Client: The target is a bacterial Fido domain-containing protein: MNWITIEELILIHEWVIKETGGVHGITNPGGLESALTRPFTTFKGQGLFPDLWSKVAALIHSLVSFHPFADGNKRTALVAADVWSVAFLQGQKGACPL

The starting minibinder is: MSLKELVKEFKKIILKLDPSAEPAVIALEEIVNVLENNPDDPDDPDDPDDDDDDIRFLIRLFIKILRFILRRKAQ

Structure prediction before any mutation:
Amino acid sequence: MNWITIEELILIHEWVIKETGGVHGITNPGGLESALTRPFTTFKGQGLFPDLWSKVAALIHSLVSFHPFADGNKRTALVAADVWSVAFLQGQKGACPL
Amino acid sequence: MSLKELVKEFKKIILKLDPSAEPAVIALEEIVNVLENNPDDPDDPDDPDDDDDDIRFLIRLFIKILRFILRRKAQ
């Protein structure tokens, strides 16, 4: 399963600001990178967010709490969660092994 | 009705269908906490239906969780 990339998240934010308004920009780029990596954090060899839904929750929480963008952090988080969860459910077919 | 009350109803349905789906319920509760603590996202501050966007997201997520559970049971 492919996780959302930083480039995809930035494109989602660009779209959100274009459609809903607000100030453009990344105010905390370390927080942005952290939001994308946190769902894959391990503790004592175990993932802290082992299932799809906990990863979605961790992404939303991190984007809203770390506030990596100037504006639209909540809306970007919800759009990213929707896009990514749809891609995961469709990608349950996986790469065809042929 | 509050977002927490809505998710309590979602929890009942989810766990009735699949008692092992506790991780999905925990995730829903975490998301509700985030949404309730951040109601003032500037994306649409003047819309009198700001809670509607949160509710609609939670309903969409709930439907995705149900579809995931039902697919596993259909194996």

Consultant: Every structure and binding outcome here is a computed prediction; none is measured.

Client: Is binding gained or reduced with K64→I + R72→K? In the binder's third helix, K64 touches the target's W53, V86 and L89, salt-bridges D82 and hydrogen-bonds S85. R72 has no steady partner.

Consultant: Gained, in the prediction, so this mutant becomes the reference. The binder shifts, setting I64 against the target's L78 and D82, and K72 against L89. Burying a hydrophobic side chain beside leucine may outweigh the lost polar bonds, though neither mutation is isolated.

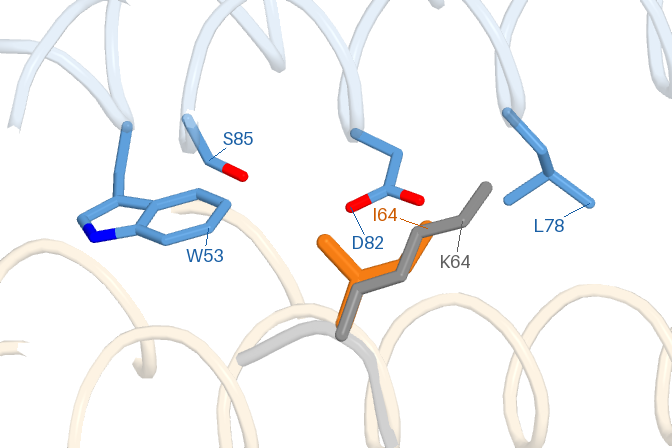
K64→I near target W53, L78, D82 and S85, with the old side chain gray, the new orange and target residues blue. Throughout, dashed lines are the polar contacts of just the one model drawn; only those that persist from model to model count as bonds in the text.

Client: Consider A21→M + D51→E, at idle positions in a binder loop and the third helix. Does it raise, lower, or preserve binding?

Consultant: It is predicted to raise it, and both mutations join the reference. M21 reaches the target's W53, while E51 stays unengaged. Methionine's long, nonpolar chain plausibly covers tryptophan surface that alanine cannot reach.

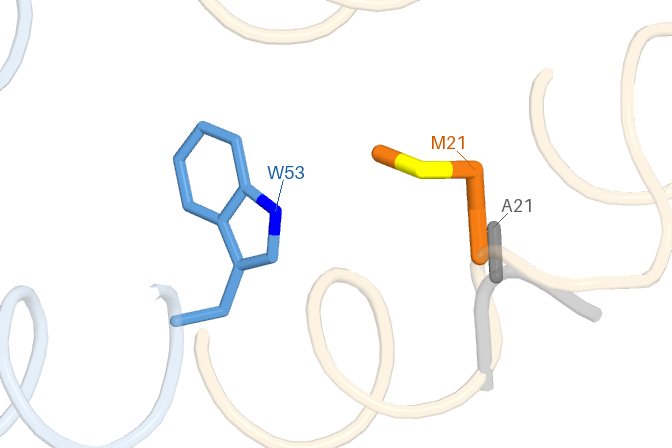
A21→M beside target W53.

Client: Is binding lower or higher after D54→E + R67→A? In the third helix, D54 salt-bridges the target's K74, and R67 grazes its D82.

Consultant: Lower, as modelled, so the reference stands. E54 keeps the bridge and A67 brushes the target's L89, but the binder moves, and its D53 and F57 lose target K74. Either the longer acid or the missing arginine could unsettle that arrangement.

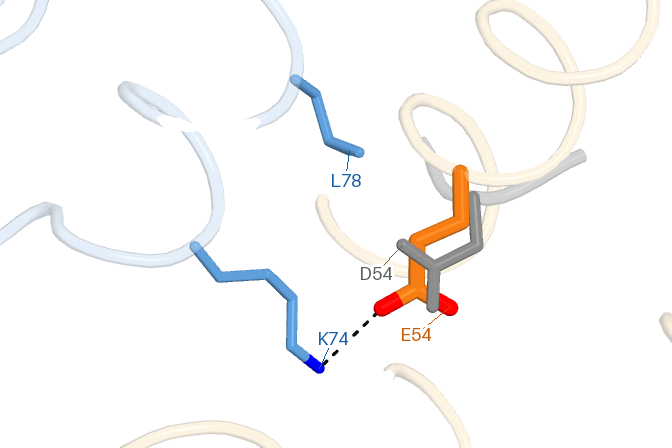
D54→E with target K74 and L78.

Client: Is binding gained or reduced with L61→F + Q75→D? Third-helix L61 rests against the target's L78, and terminal Q75 hydrogen-bonds the backbone of its L89.

Consultant: Predicted binding is reduced, and neither is kept. F61 reaches the target's W53, V56 and I60 as well as L78, but binder I31 loses target A57, and D75 finds no partner. The ring may crowd its neighbours, and aspartate cannot donate a hydrogen bond as glutamine can.

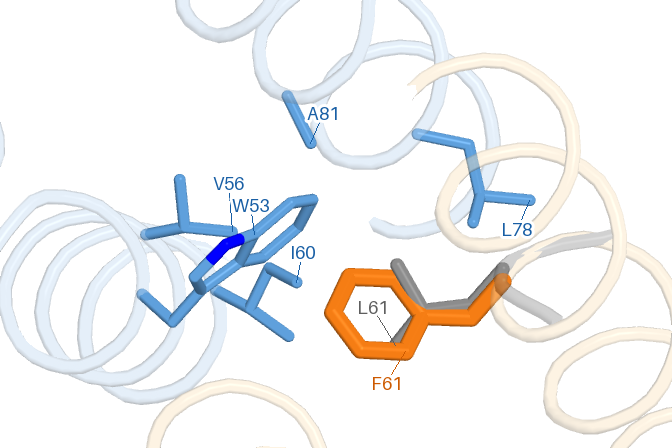
L61→F among target W53, V56, I60, L78 and A81.

Client: Consider D40→N + D54→N. D40 is an unengaged loop residue, and D54 pairs with the target's K74. Does this raise, lower, or preserve binding?

Consultant: It preserves computed binding, leaving the reference as it is. N40 remains free, and N54 hydrogen-bonds K74. A short, neutral polar group seems an adequate partner for that lysine.

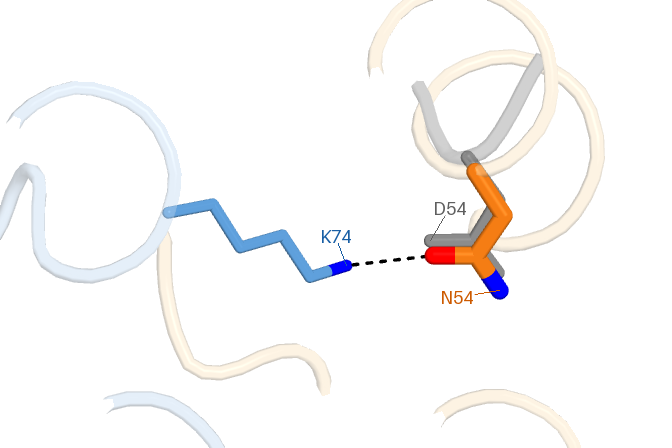
D54→N beside target K74.

Client: Is binding lower or higher after E30→I + N33→Q? In the second helix, E30 only skims the target's A57, and N33 has no lasting contact.

Consultant: Neither; the prediction is essentially the same, and we keep the reference. I30 still only skims A57, and Q33 stays free. Extra hydrophobicity probably achieves little where there is so little to bury.

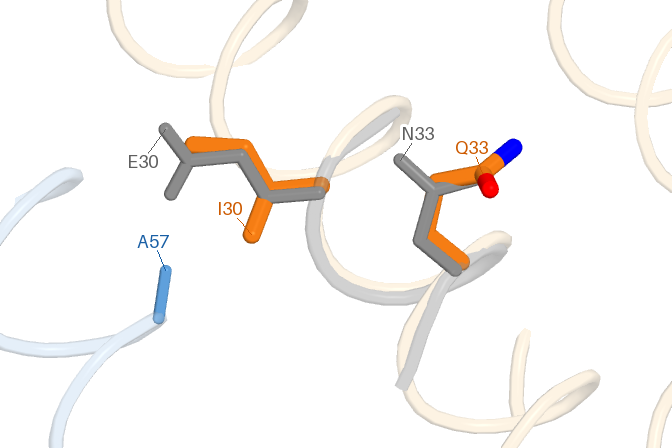
E30→I + N33→Q near target A57.

Client: Is binding gained or reduced with M21→E + I64→Y? M21 lies against the target's W53, and I64 against its L78 and D82.

Consultant: Greatly reduced, by prediction, so both are dropped. The binder repositions, and neither new side chain holds a contact. Charged glutamate is a poor cover for tryptophan, and tyrosine may be too bulky for isoleucine's place.

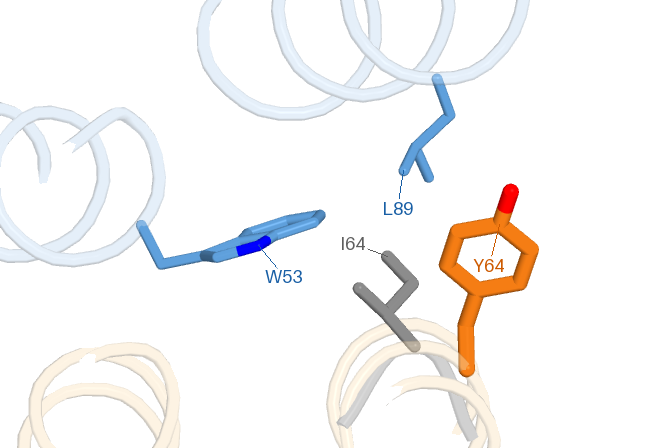
I64→Y with target W53 and L89.

Client: Consider F57→M + F68→V in the third helix. F57 meets the target's I60, K74 and L78; F68 meets its L52, W53, S85, F88 and L89. Does this raise, lower, or preserve binding?

Consultant: It lowers predicted binding sharply, and the reference holds. In a shifted pose, M57 trades the target's K74 for A77, while V68 retains only W53. Valine looks too small to span that hydrophobic patch, though the methionine may share the blame.

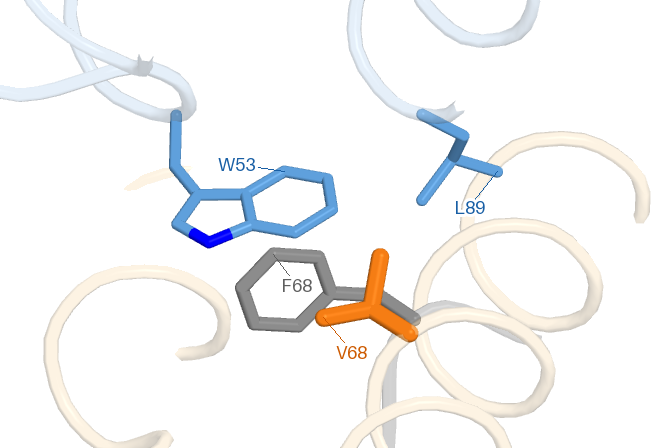
F68→V with target W53 and L89.

Client: Is binding lower or higher after M1→Q + P23→S? M1 is a free terminal residue, and P23, early in the second helix, touches the target's W53.

Consultant: Neither; it is modelled as about equal, and the reference stays. Q1 remains free, while S23 gives up W53 and hydrogen-bonds the target's D51. That small polar contact may offset the lost packing.

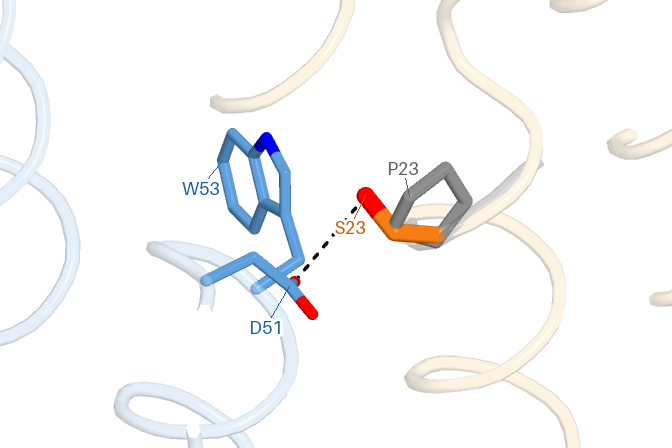
P23→S near target D51 and W53.

Client: Is binding gained or reduced with V34→A + F57→M? Second-helix V34 contacts the target's H61 and V64, and F57 its I60, K74 and L78.

Consultant: Heavily reduced in the model, so neither carries forward. A34 loses the target's V64. M57 keeps phenylalanine's partners, yet binder D53 loses its bridge to target K74, and binder I64 leaves L78. Both losses accompanied the previous M57 mutant too, suggesting the rigid ring supports its surroundings.

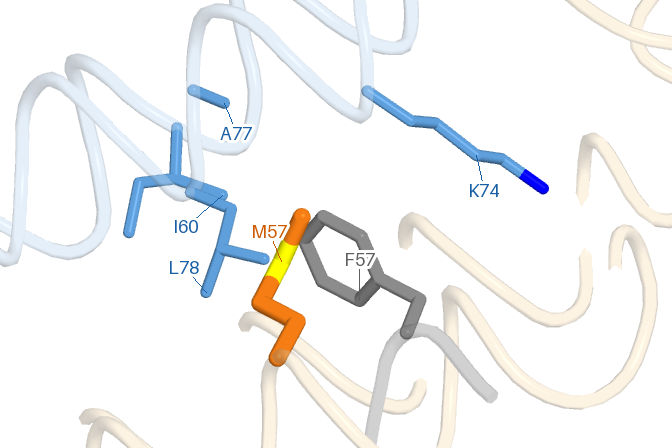
F57→M among target I60, K74, A77 and L78.

Client: Consider P23→L + R67→Y. P23 touches the target's W53, and R67 lightly meets its D82. Does this raise, lower, or preserve binding?

Consultant: It lowers it substantially, the prediction says, and we keep the reference. L23 moves against the target's D51, a poor match for a greasy chain, and Y67 brushes L89. The binder shifts, with D53 and F57 losing target K74, just as in the R67→A mutant. Arginine may help set the pose despite its faint contact.

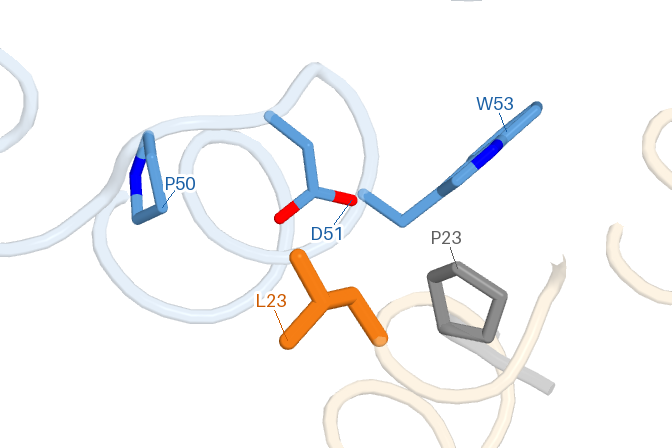
P23→L near target P50, D51 and W53.

Client: Is binding lower or higher after I64→Y + I65→F? In the third helix, I64 meets the target's L78 and D82, and I65 its W53.

Consultant: Much lower, as computed; both are discarded. Y64 touches the target's V56 and hydrogen-bonds S85, but abandons isoleucine's partners. F65 keeps W53, while binder A27 loses it. These larger rings probably disturb the close fit between helices.

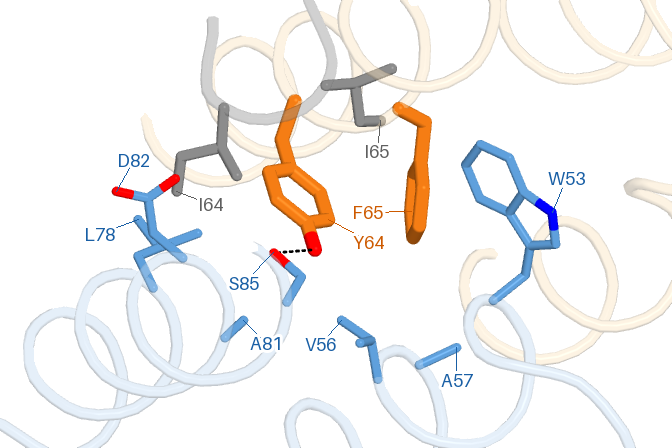
I64→Y + I65→F among target W53, V56, A57, L78, A81, D82 and S85.

Client: Is binding gained or reduced with D54→N + R60→Q? D54 bridges to the target's K74, and third-helix R60 leans on its L78.

Consultant: Neither; predicted binding is about unchanged, as is the reference. N54 again hydrogen-bonds K74, and Q60 keeps L78. That contact presumably uses the side chain's carbon stem, so neither charge appears essential.

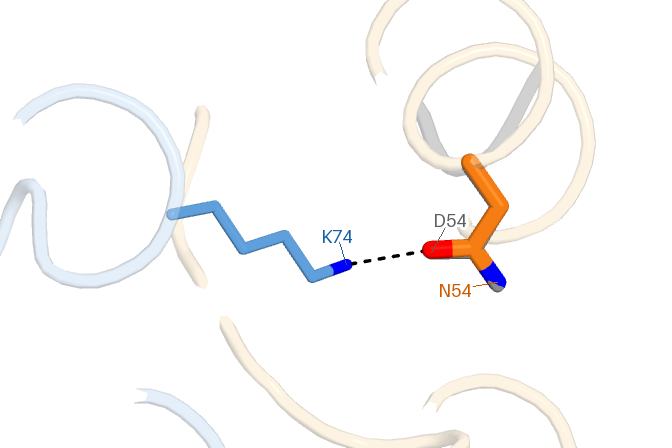
D54→N next to target K74.

Client: Consider D43→Y + F68→V. Loop residue D43 hydrogen-bonds the target's backbone from G72 through R75 and salt-bridges R75. F68 covers the target patch around W53 and F88. Does this raise, lower, or preserve binding?

Consultant: It lowers modelled binding steeply, so the reference remains. The binder shifts, Y43 merely grazes the target's D71, and V68 again keeps only W53. A compact carboxylate suits a cluster of backbone NH groups beside an arginine, and tyrosine probably cannot substitute. Either loss could matter.

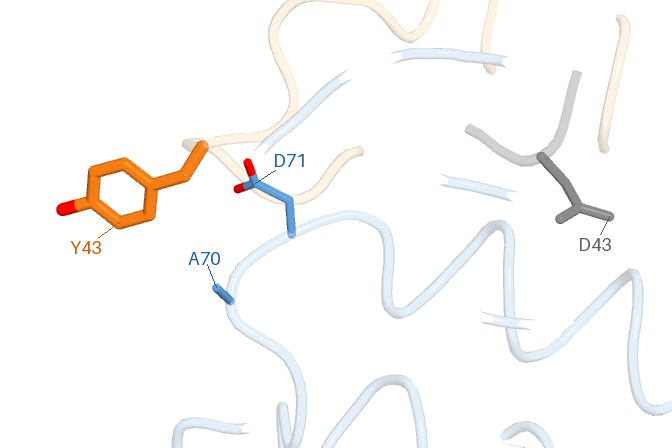
D43→Y near target A70 and D71.

Client: Is binding lower or higher after E30→D + R71→K? E30 skims the target's A57. Third-helix R71 salt-bridges its D82 and touches V86 and L89.

Consultant: Neither; it is expected to be much the same, and the reference stays. D30 makes no steady contact, and K71 retains only L89. The bridge to D82 seems dispensable, perhaps because water competes well for those charges.

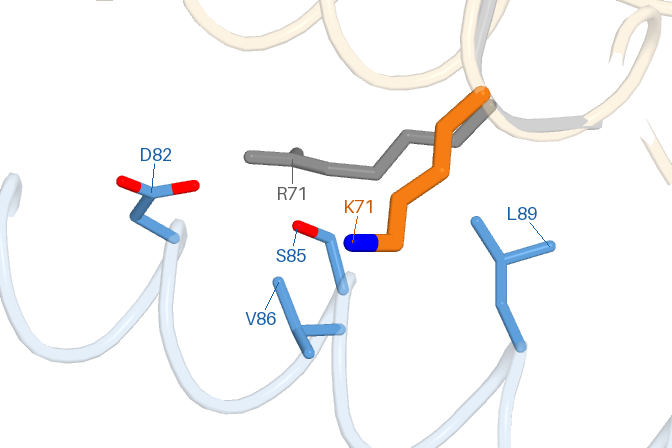
R71→K near target D82, S85, V86 and L89.

Client: Is binding gained or reduced with D40→N + D47→A? Both sit in the binder's acidic loop, without steady target contacts.

Consultant: Gained, according to the prediction, making this the new reference. Neither new residue engages the target, so contacts don't explain it. Less repulsion within the loop might help it settle, but that is conjecture.

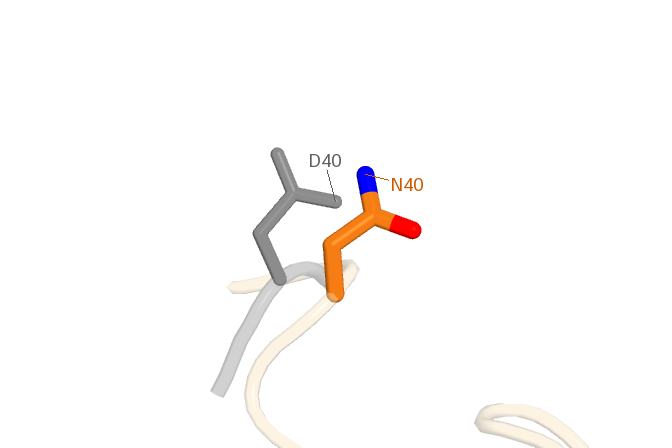
D40→N, with no target residue close enough to be drawn.

Client: Consider A24→F + D43→Y. Second-helix A24 touches the target's W53, and D43 grips its G72 to R75 stretch. Does this raise, lower, or preserve binding?

Consultant: It lowers predicted binding greatly, and neither is retained. F24 adds the target's A57, but binder A27 loses W53. Y43 lies against target K74, R75 and L78 and keeps a backbone bond to R75, yet aspartate's side-chain bonds vanish. Added packing apparently cannot replace that network, and F24 may also crowd the interface.

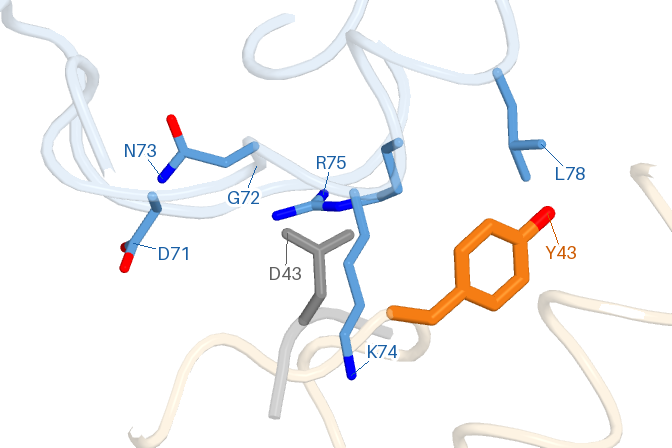
D43→Y among target D71, G72, N73, K74, R75 and L78.

Client: Is binding lower or higher after P23→K + D43→Y? P23 now touches the target's D51 and W53, and D43 holds the same backbone stretch.

Consultant: Far lower, as predicted, so the reference stands. K23 touches only the target's D51, and Y43 only its A70. Every mutant with Y43 fares badly, which points to the lost aspartate, although that mutation never appears alone.

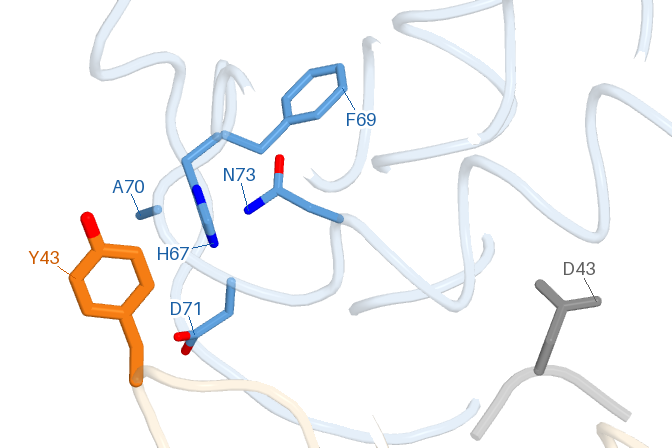
D43→Y near target H67, F69, A70, D71 and N73.

Client: Which design comes out best overall?

Consultant: The one carrying A21→M + D40→N + D47→A + D51→E + K64→I + R72→K. Its interface is confidently modelled, and it is predicted to bind far better than the start: MSLKELVKEFKKIILKLDPSMEPAVIALEEIVNVLENNPNDPDDPDAPDDEDDDIRFLIRLFIIILRFILRKKAQ

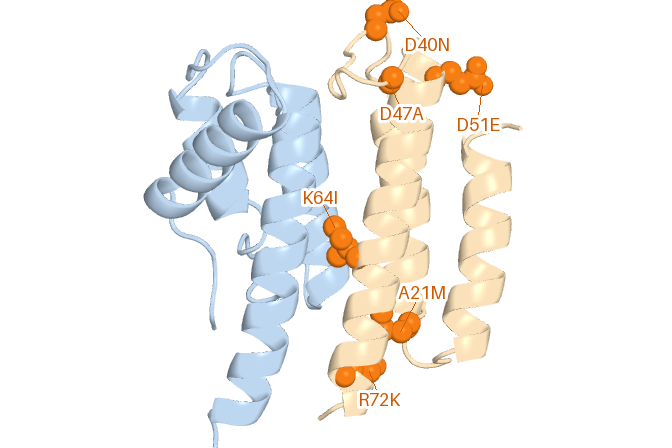
The final complex, target pale blue and binder pale orange, with side chains that differ from the start as orange spheres.

Client: What does this target want from a binder?

Consultant: The predictions favor fitted hydrophobic packing beside a polar anchor, with the caution that mutations always came in pairs. Around the target's W53, they favor nonpolar binder residues: M21, small A24 and A27, I65, and aromatic F68, which extends to F88 and L89. Against the target's L78, they favor aromatic F57 with aliphatic L61 and I64, while binder V34 covers target H61 and V64.

The anchor is binder D43, a short acid facing the target's G72 to R75 backbone and R75's charge. Target K74 pairs with binder D53 and with either aspartate or asparagine at 54. Binder positions 30, 33, 60 and 71 tolerate the substitutions tried, and less charge in the loop's idle positions may help.

The predictions argue against tyrosine at binder positions 43 or 64, replacing the rings at 57 or 68, and adding bulky aromatics at 24, 61 or 65. Mutants that replace R67, or put a long chain at 23, also fare worse.